A minibinder against an Actinomycetota tRNA-specific adenosine deaminase

The starting design was a 66-residue minibinder, with two helices followed by strands, set against a tRNA-specific adenosine deaminase from Actinomycetota. Its second helix lay across a hydrophobic patch on the target, and its first strand paired with a target strand. All structures and binding changes here were predicted by computer, and none was measured at the bench.

Target sequence: MRRALEVAGSAGAAPSEVRNEREASHDPTAHAEIVALRGAARAAGSWRLAGCTLVVTLEPCTMCAGALVLARIDRLVFGAWEPRTGAVGSLWDVVRDRRLNHRPEVHSGVLEAECAALVRDFFQGHR

Starting design: MEELRRRFRRLDLNDPEAQMRFLLELVRRLGLRPYEYSPPVIIRRKDGRVVLVAAGRRRSRRRVRQ

Here is the predicted structure of the unmutated complex.
């Protein structure tokens, strides 16, 4: 299986995966992190993503941060902070609370300036 | 694309900066854009198998879809 560079989450990316576009078109939870977690779980044949690292340019929101904990992700790497919605330290921290039975290793601020610039470019003019 | 796969296979799985740099390169080279947010990358370290999962649009057609 050639999964090293598989692009998930785009409705037009893979012919066989696009047959479910209708399900995703009205999904209020279809953030990139959720789609990636689902794709990785299918590829691994398990809901537990032990040994996996999730890399994302922008701090995960509450929904995605909770999802990666439930998926048992070992490491989270993110670049830019998101003060309005970020849930790995900005608003609150839902991945490293001591009451959790699983907590990923977190590397924040990785290439922060480049990630922040990219995020600004993505959303400039949308907001 | 073969170059990106070769780089991915050589990626240091314990180096967060290298991992982020690779993600940023994917975004630039493939023209990825977020579904809503930045595309995530999952790098699996288990037993000689590395799974990279990224979200985004393939840029085969410069928005000439509708």
């Amino acid at each position: 299986m050639r999964r090293a560079l598989e692009v998930a989450g785009s409705a037009g990316a893979a012919p066989s995966e696009v047959r479910n576009e209708r399900e995703a078109s009205h999904d209020p939870t279809a953030h990139a992190e959720i789609v990636a977690l689902r794709g990785a779980a299918r590829a691994a044949g398990s809901w537990r993503l032990a040994g996996c690292t999730l890399v994302v340019t922008l701090e995960p929101c509450t929904m995605c941060a909770g999802a990666l904990v439930l998926a048992r992700i070992d490491r989270l790497v993110f670049g830019a902070w998101e003060p309005r919605t970020g849930a790995v330290g900005s608003l609150w921290d839902v991945v490293r609370d001591r009451r959790l039975n699983h907590r990923p290793e977190v590397h924040s601020g990785v290439l922060e300036a480049e990630c922040a610039a990219l995020v600004r470019d993505f959303f400039q003019g949308h907001r | 694309m073969e170059e990106l796969r070769r780089r991915f296979r050589r990626l240091d799985l314990n180096d967060p900066e290298a991992q982020m740099r690779f993600l940023l390169e994917l975004v630039r080279r493939l023209g990825l854009r977020p579904y809503e947010y930045s595309p995530p990358v999952i790098i699996r370290r288990k037993d000689g198998r590395v799974v990279l999962v990224a979200a985004g649009r393939r840029r085969s057609r410069r928005r000439v879809r509708q």

Binder Met20 sat at the centre of the helical contact, while binder Val41, Ile43 and Arg45 made backbone hydrogen bonds along target residues 51 to 55. Each mutant carried several edits to the binder and was compared with the parent sequence, the best design up to that point. Edits were carried forward only where stated.

1. The first mutant had glutamine in place of Met20, isoleucine in place of Arg49 and methionine in place of Ala54. Met20 had nestled among target Val55, Val77, Phe78, Val110 and their neighbours; the other two made little or no contact. Predicted binding trailed that of the parent sequence by a wide margin. No reliable pose emerged, so one can only suspect that a polar amide suited the greasy patch poorly.

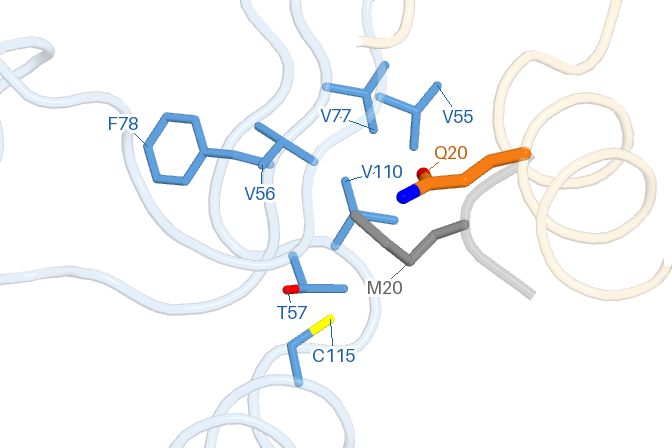
Glutamine in place of Met20, laid onto the earlier pose near target Val55, Phe78 and Val110, with the old side chain gray, the new one orange and target residues blue. Dashes in these pictures mark polar contacts in a single prediction; the discussion ignores those that don't recur across predictions.

2. Glutamine went in place of Met1, isoleucine in place of Val27 and methionine in place of Pro40. These had touched, respectively, target Leu5, Leu118 and the helix bearing Ala32, Glu33 and Ala36. The mutant was a stronger predicted hit and became the parent sequence. Gln1 let go and Ile27 made only glancing contacts, but the pose shifted: Met40 paired its backbone with target Val55, and binder Phe8 and Arg9 engaged target Arg3. Proline lacks an amide hydrogen, so removing it may have allowed the new strand register.

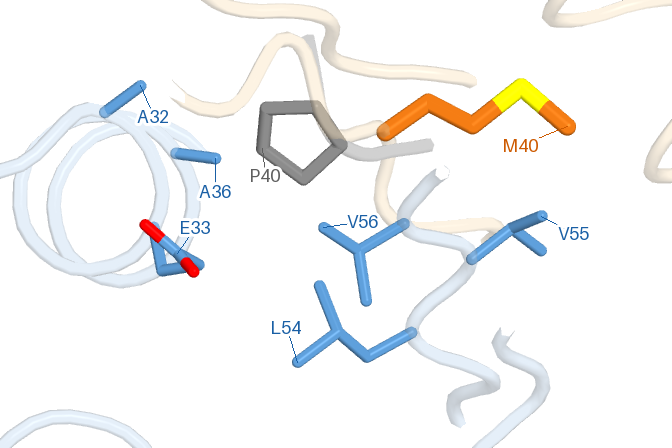
Methionine in place of Pro40, with target Ala32, Glu33, Ala36 and Val55.

3. Next came glutamate in place of Arg21, leucine in place of Ile27 and glutamate in place of Ala55. Arg21 had rested on target Leu111, Ile27 had grazed target Leu118, and Ala55 had fitted against target Val35 and Ala36. The complex showed severely impaired binding in the model. Glu55 lay against target Asn20 and Ala32, and binder Phe8 left target Arg3 as the pose moved. A carboxylate was probably too large and polar for alanine's niche.

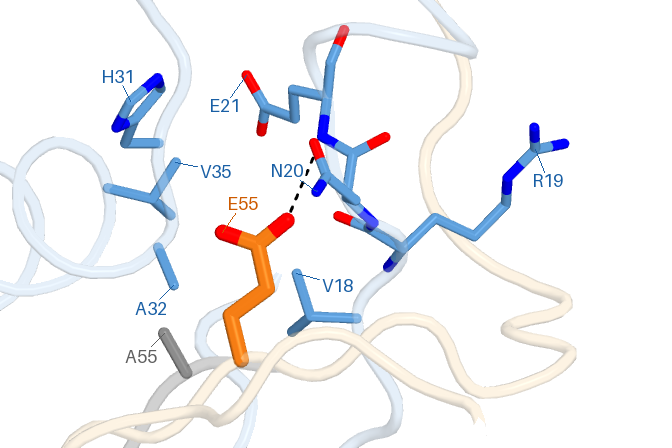
Glutamate in place of Ala55, with target Asn20, Ala32 and Val35.

4. This mutant had arginine in place of Glu17, glutamine in place of Glu36 and alanine in place of Val50. Glu17 had leaned on target Leu111, Glu36 had brushed target Arg22, and Val50 had paired with target Arg2 and Ala4. The edits left the binder neither more nor less potent in predicted binding. Arg17 met target Val110, Gln36 met target Phe122, and Ala50 kept the bond to target Ala4, suggesting that the backbone mattered more than the side chain there.

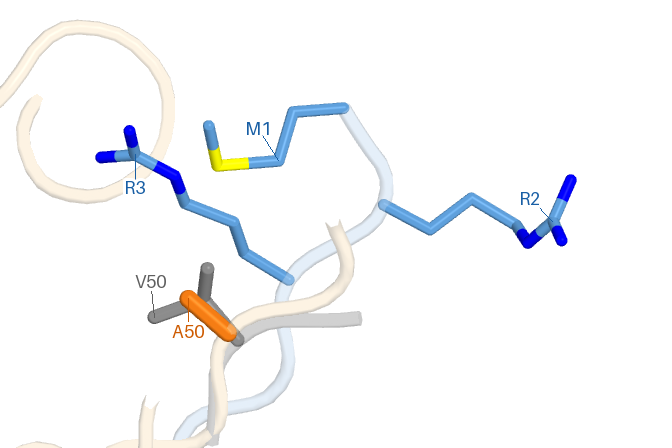
Alanine in place of Val50, with target Met1, Arg2 and Arg3.

5. Serine went in place of Tyr37, alanine in place of Pro39, isoleucine in place of Val41 and phenylalanine in place of Arg61. Tyr37 had touched target His31 and Leu58, Pro39 and Val41 had lain along the target helix around Ala36, and Arg61 had been free. The mutant was predicted to be a stronger binder and became the parent sequence. Ile41 reached further, adding target Leu37, Cys52, Leu54 and Ile73, and binder Ser38 gained backbone pairing with target Thr57. Better hydrophobic filling and longer strand pairing plausibly both helped, though neither was isolated.

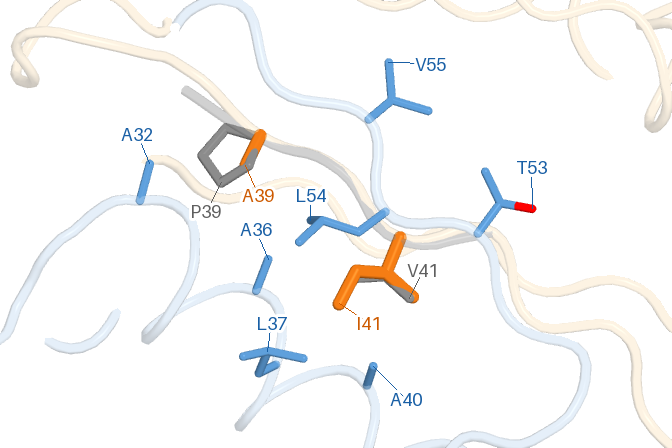
Isoleucine in place of Val41 and alanine in place of Pro39, with target Ala32, Ala36, Leu37 and Leu54.

6. The edits were glutamine in place of Arg21, isoleucine in place of Leu30, glycine in place of Glu36 and glutamate in place of Arg63. Glu36 had formed a salt bridge with target Arg22; the others had touched target Leu111, Val7 and Ala4, respectively. By prediction, the set was likely a wash. The salt bridge vanished and Glu63 lost contact, while Ile30 settled on target Val7. The bridge apparently contributed little.

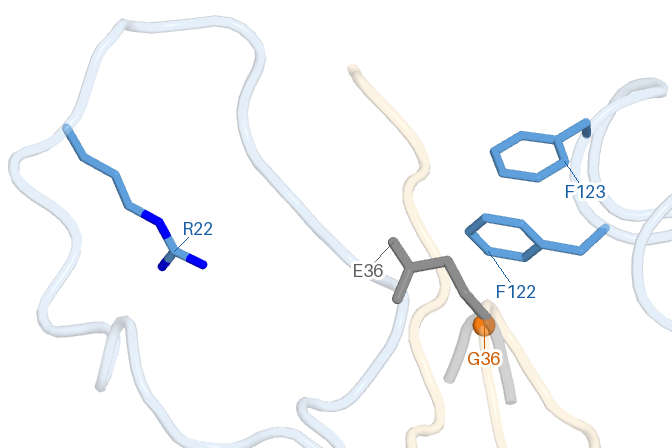
Glycine in place of Glu36, with target Arg22, Phe122 and Phe123.

7. Here isoleucine stood in place of Arg9, methionine in place of Glu17 and threonine in place of Ser37. Arg9's backbone had bonded to target Arg3, while Glu17 and Ser37 had touched target Leu111 and Leu58. Computed binding fell behind that of the parent sequence. Thr37 gained a hydrogen bond to target Glu33, but the pose shifted and both Ile9 and binder Phe8 parted from target Arg3, which probably outweighed the gain.

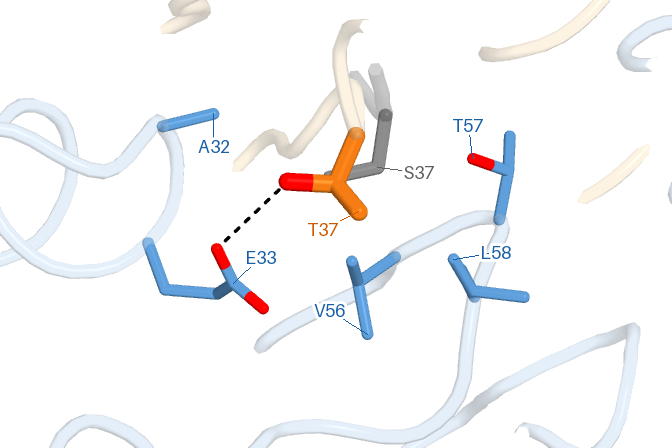
Threonine in place of Ser37, with target Glu33, Val56 and Leu58.

8. Serine went in place of Glu17, tyrosine in place of Glu36 and leucine in place of Gly56. The glutamates had contacted target Leu111 and Arg22, and Gly56 had paired with target Ala8. The predicted result was a hit comparable to the parent sequence. Tyr36 lay against target Leu58, Val119, Phe122 and Phe123 and bonded to target Glu82, while Leu56 lost the backbone pairing. Gains and losses may have cancelled.

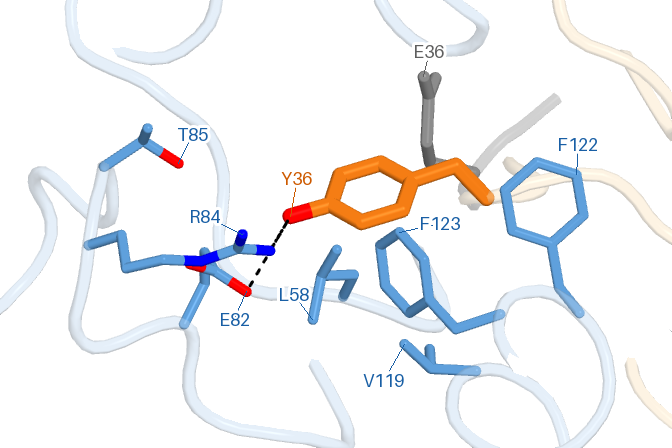
Tyrosine in place of Glu36, with target Leu58, Glu82, Phe122 and Phe123.

9. This mutant carried phenylalanine in place of Arg5, glutamine in place of Phe8 and lysine in place of Arg45. Arg5 had been free, Phe8 had covered target Arg3 to Leu5, and Arg45 had bonded to the backbone of target Ala43. Modelled binding of the complex was greatly impaired. Lys45 kept that bond and Phe5 found target Leu5, but Gln8 offered only a hydrogen bond to target Ala4, and binder Leu11 and Leu13 left target Arg3. Losing the hydrophobic cover probably loosened this region.

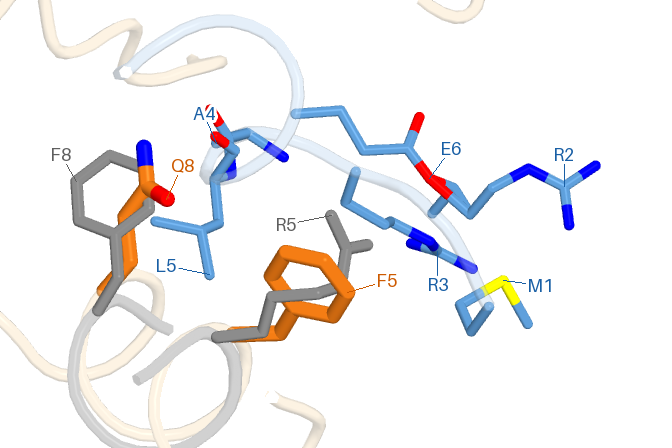
Glutamine in place of Phe8 and phenylalanine in place of Arg5, with target Arg3, Ala4 and Leu5.

10. Isoleucine went in place of Pro16, methionine in place of Leu23 and methionine in place of Gln66. Pro16 had touched target Val77 and His107, Leu23 had spanned target Val55 to Thr57, and Gln66 had grazed target Met1. The edits rendered the binder far less potent in predicted binding. Ile16 added contacts, but Met23 held only target Val55, and binder Met20 lost target Thr57. The helix may have seated less well without leucine's branch or the proline near its start.

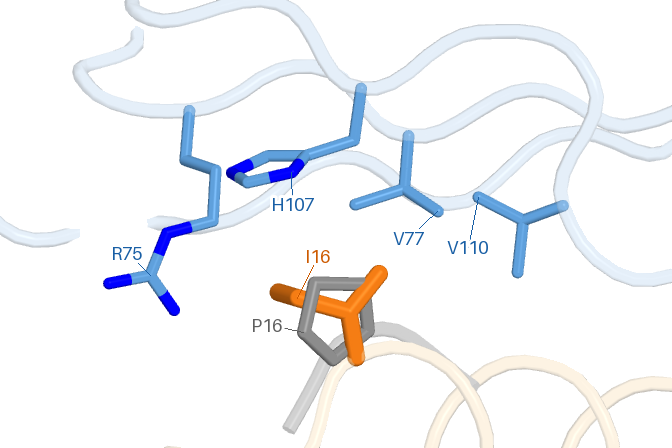
Isoleucine in place of Pro16, with target Arg75, Val77, His107 and Val110.

11. The next had aspartate in place of Leu13, tyrosine in place of both Ile43 and Val51, and tryptophan in place of Arg63. In that order, they had touched target Arg3 and Arg75, Ala40 and Cys52, Glu6, and Ala4. It was predicted to be a much weaker binder than the parent sequence. Asp13 only skimmed target Arg75, the tyrosines lay on target Ala43 and Ala44, and binder Phe8 came away from target Arg3. The rings may have been too bulky against this alanine-rich helix.

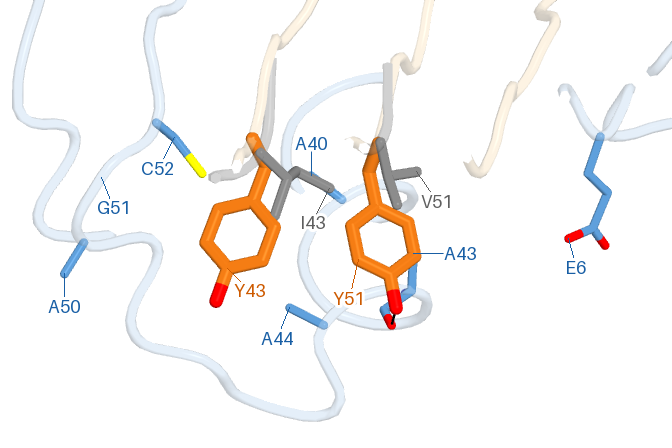
Tyrosines in place of Ile43 and Val51, with target Glu6, Ala43, Ala44 and Cys52.

12. Methionine went in place of Arg5, glutamine in place of Leu13, and phenylalanine in place of both Met20 and Ala55. Arg5 had been free, Leu13 had lain on target Arg3, Met20 had filled the hydrophobic patch, and Ala55 had faced target Ala32, Val35 and Ala36. The prediction pointed to a major setback. Phe20 reached target Gly79 but lost target Cys115, Phe55 spread onto target Ala8 and Gly9, and the pose moved. Rigid rings probably fitted these sites poorly.

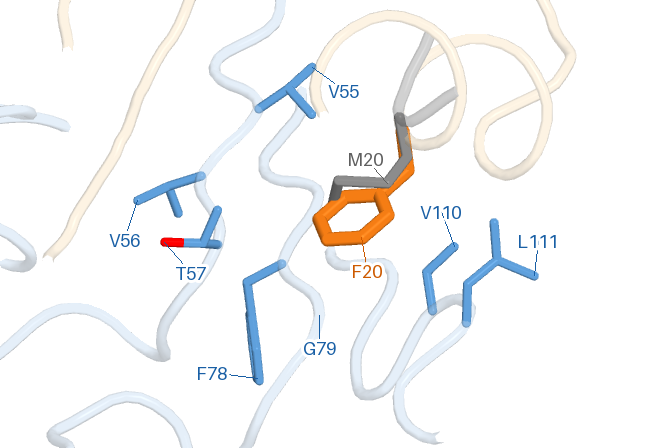
Phenylalanine in place of Met20, with target Val55, Phe78, Gly79 and Val110.

13. The edits were tyrosine in place of Met20, tryptophan in place of Arg45 and histidine in place of Gly56. Met20 had occupied its patch, and the other two had bonded to the backbone of target Ala43 and Ala8. Predicted binding fell far short of the parent sequence's. Tyr20 bonded to the backbone of target Thr57 but lost target Cys115, and both other hydrogen bonds disappeared. As with glutamine and phenylalanine, methionine's combination of flexibility and hydrophobicity may have been missed.

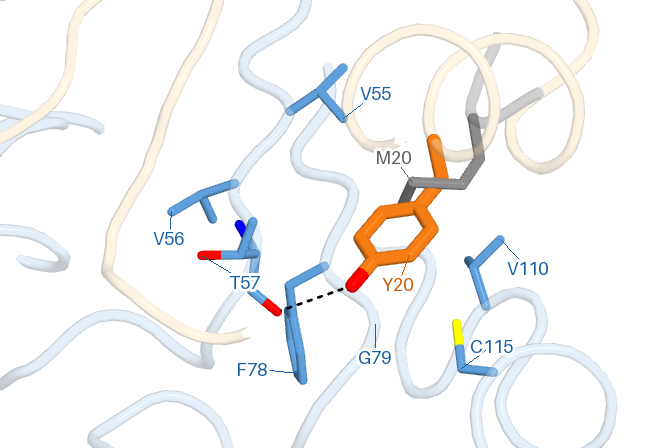
Tyrosine in place of Met20, with target Thr57, Phe78, Gly79 and Cys115.

14. Arginine went in place of both Leu24 and Ala39, glutamine in place of Glu36 and leucine in place of Arg49. Leu24 had touched target Glu114, Ala39 had tucked against target Ala32, Glu33 and Val56, Glu36 had bridged to target Arg22, and Arg49 had grazed target Arg2. This was a far weaker hit in the model. Arg39 merely brushed target Thr57 in a shifted pose, while Gln36 and Leu49 touched nothing steadily. Glutamine at 36 had been tolerated earlier, making crowding at 39 a likelier cause.

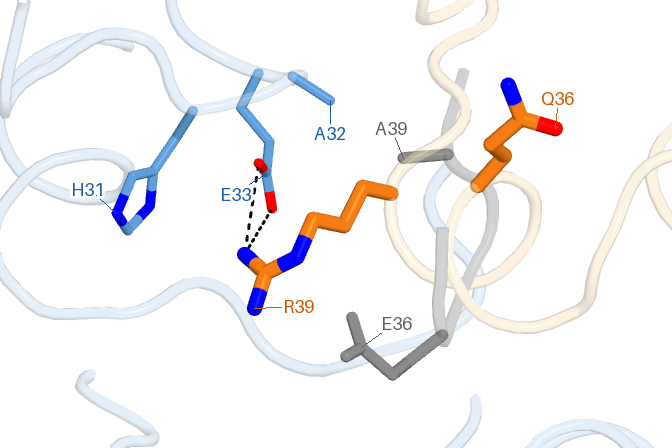
Arginine in place of Ala39 and glutamine in place of Glu36, with the old binder laid onto the new pose beside target His31, Ala32 and Glu33.

15. This mutant had tyrosine in place of Leu11, aspartate in place of Ser37, valine in place of Ile43 and glycine in place of Arg57. These had contacted target Arg3, Leu58, Ala40 and Val18, respectively. The complex showed impaired predicted binding. Tyr11 and Val43 preserved the old contacts, but Gly57 left target Val18, and Asp37 sat close to target Glu33, where like charges probably repelled.

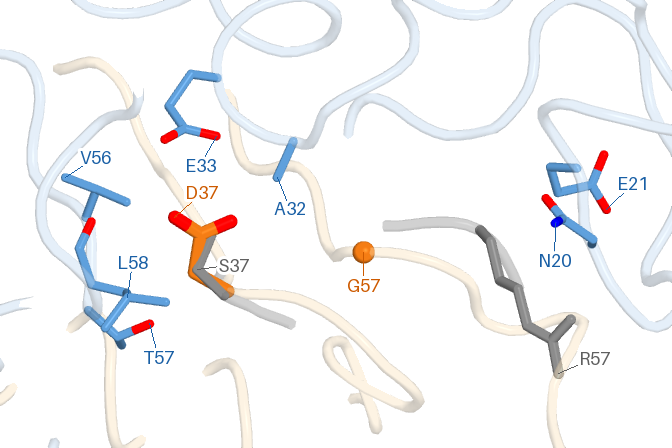
Aspartate in place of Ser37 and glycine in place of Arg57, with target Ala32, Glu33, Val56 and Leu58.

16. Leucine went in place of both Phe8 and Gln19, alanine in place of Arg28 and phenylalanine in place of Arg49. Phe8 had covered target Arg3 to Leu5; the rest had made faint contact or none. The edits made the binder no more or less potent in computed binding. Although the pose shifted and Phe49 took up pairing with target Arg2 and Ala4, Leu8 reproduced phenylalanine's contacts. Position 8 seemed to need hydrophobicity more than a ring.

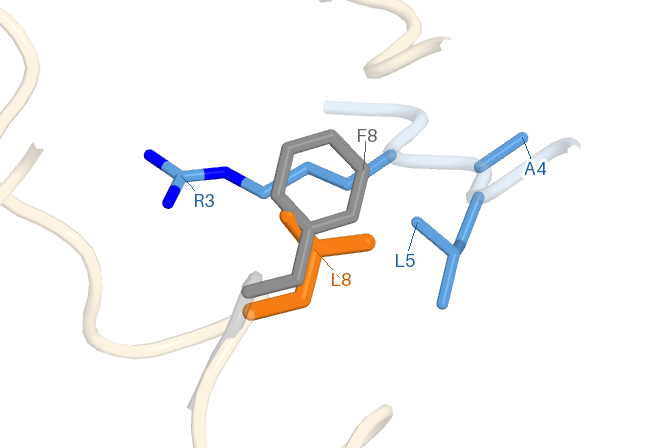
Leucine in place of Phe8, with target Arg3, Ala4 and Leu5.

17. Then came alanine in place of Arg9, histidine in place of Leu11, glycine in place of Glu17 and methionine in place of Ala54. The backbones of Arg9 and Leu11 had bonded to target Arg3, Glu17 had touched target Leu111, and Ala54 had paired with target Glu6 and Ala8. The mutant was predicted to be a weaker binder than the parent sequence. Ala9 and His11 lost their bonds, and Met54 paired only with target Ala8. Fraying along the target's N-terminal segment was a plausible cause.

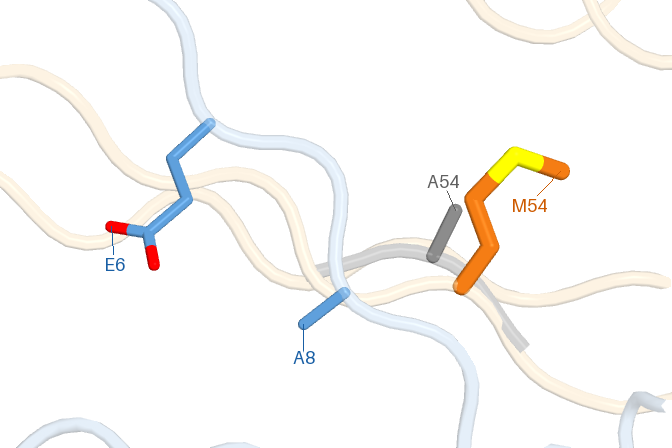
Methionine in place of Ala54, with target Glu6 and Ala8.

18. Valine went in place of Ile41, lysine in place of Arg49, proline in place of Val50 and serine in place of Val51. Ile41 had reached target Leu54 and Ile73, and the other three had run along target Arg2 to Glu6. The combination was likely a setback, by prediction. Val41 fell short of both deep contacts, and binder residues 49 to 51 detached. Proline's missing amide hydrogen probably broke the pairing that alanine had partly kept.

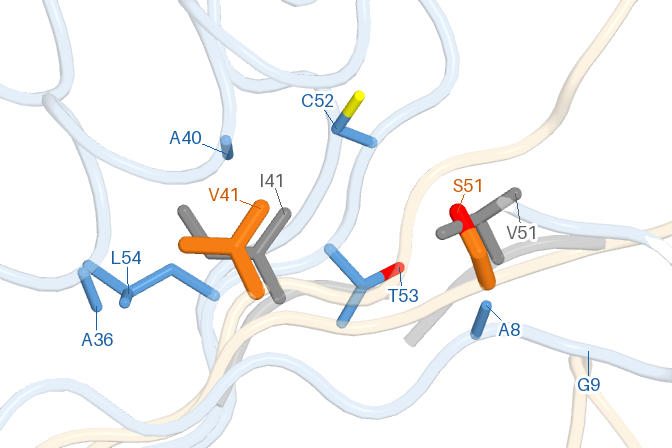
Valine in place of Ile41 and serine in place of Val51, with target Ala36, Ala40, Cys52 and Leu54.

19. The edits were tyrosine in place of Arg9, leucine in place of Ala39 and tryptophan in place of Arg63. These had contacted target Arg3, the site around target Ala32, and target Ala4. Modelled binding trailed that of the parent sequence. Leu39 added target Ala36 and Leu54, but the pose shifted, Trp63 left target Ala4, and Tyr9 and binder Phe8 lost target Arg3. The larger residue at 39 may have displaced the binder, although every mutant lacking Arg9 had lost that anchor.

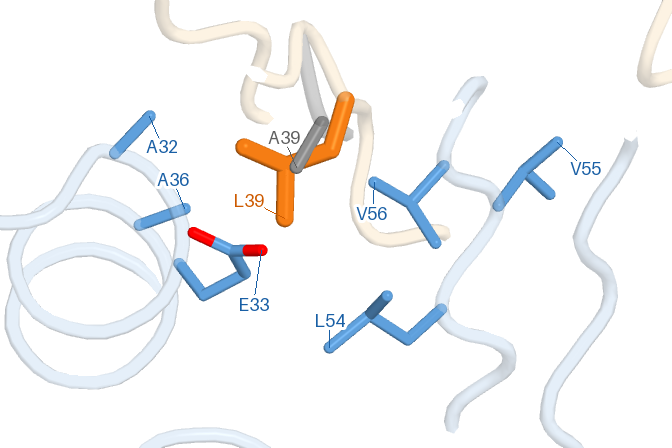
Leucine in place of Ala39, with target Ala32, Glu33, Ala36 and Leu54.

The best design overall was mutant 5, which combined its own edits with those of mutant 2. It had a confidently modelled interface and was predicted to bind far better than the start.

Final sequence: QEELRRRFRRLDLNDPEAQMRFLLELIRRLGLRPYESSAMIIIRRKDGRVVLVAAGRRRSFRRVRQ

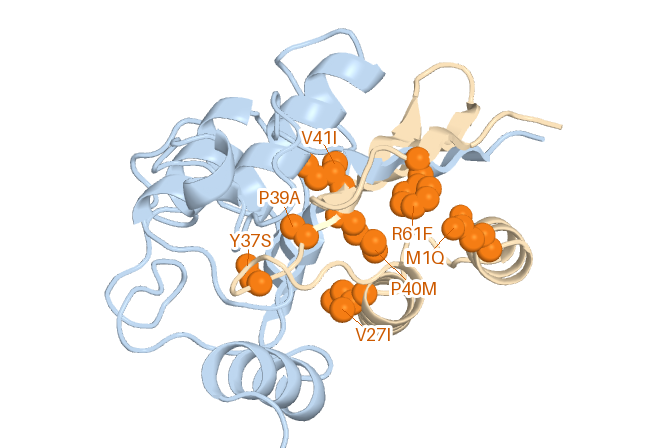
The whole final complex, with the target pale blue, the binder pale orange and side chains that differ from the start as orange spheres.

Since the edits came in groups, the preferences at single positions remained inferences. The predictions favored a binder that paired backbones along two target segments: binder residues 38 to 42 with target Thr53 to Thr57, and binder residues 50 to 56 with target Arg2 to Ala8. Around that pairing they favored flexible, hydrophobic methionine at binder position 20, leucine at 23, isoleucine filling the recess at 41, and small alanines at 39 and 55. Phenylalanine or leucine at 8, with Arg9 beside it, held the target around Arg3. Binder positions 17 and 36 tolerated varied side chains.

The predictions disfavored proline at binder positions 40 and 50, polar residues at 8 and 20, aromatic rings at 20, 43, 51 and 55, and a negative charge near target Glu33. Extra local contacts did not improve predicted binding when they came at the cost of the grip on target Arg3.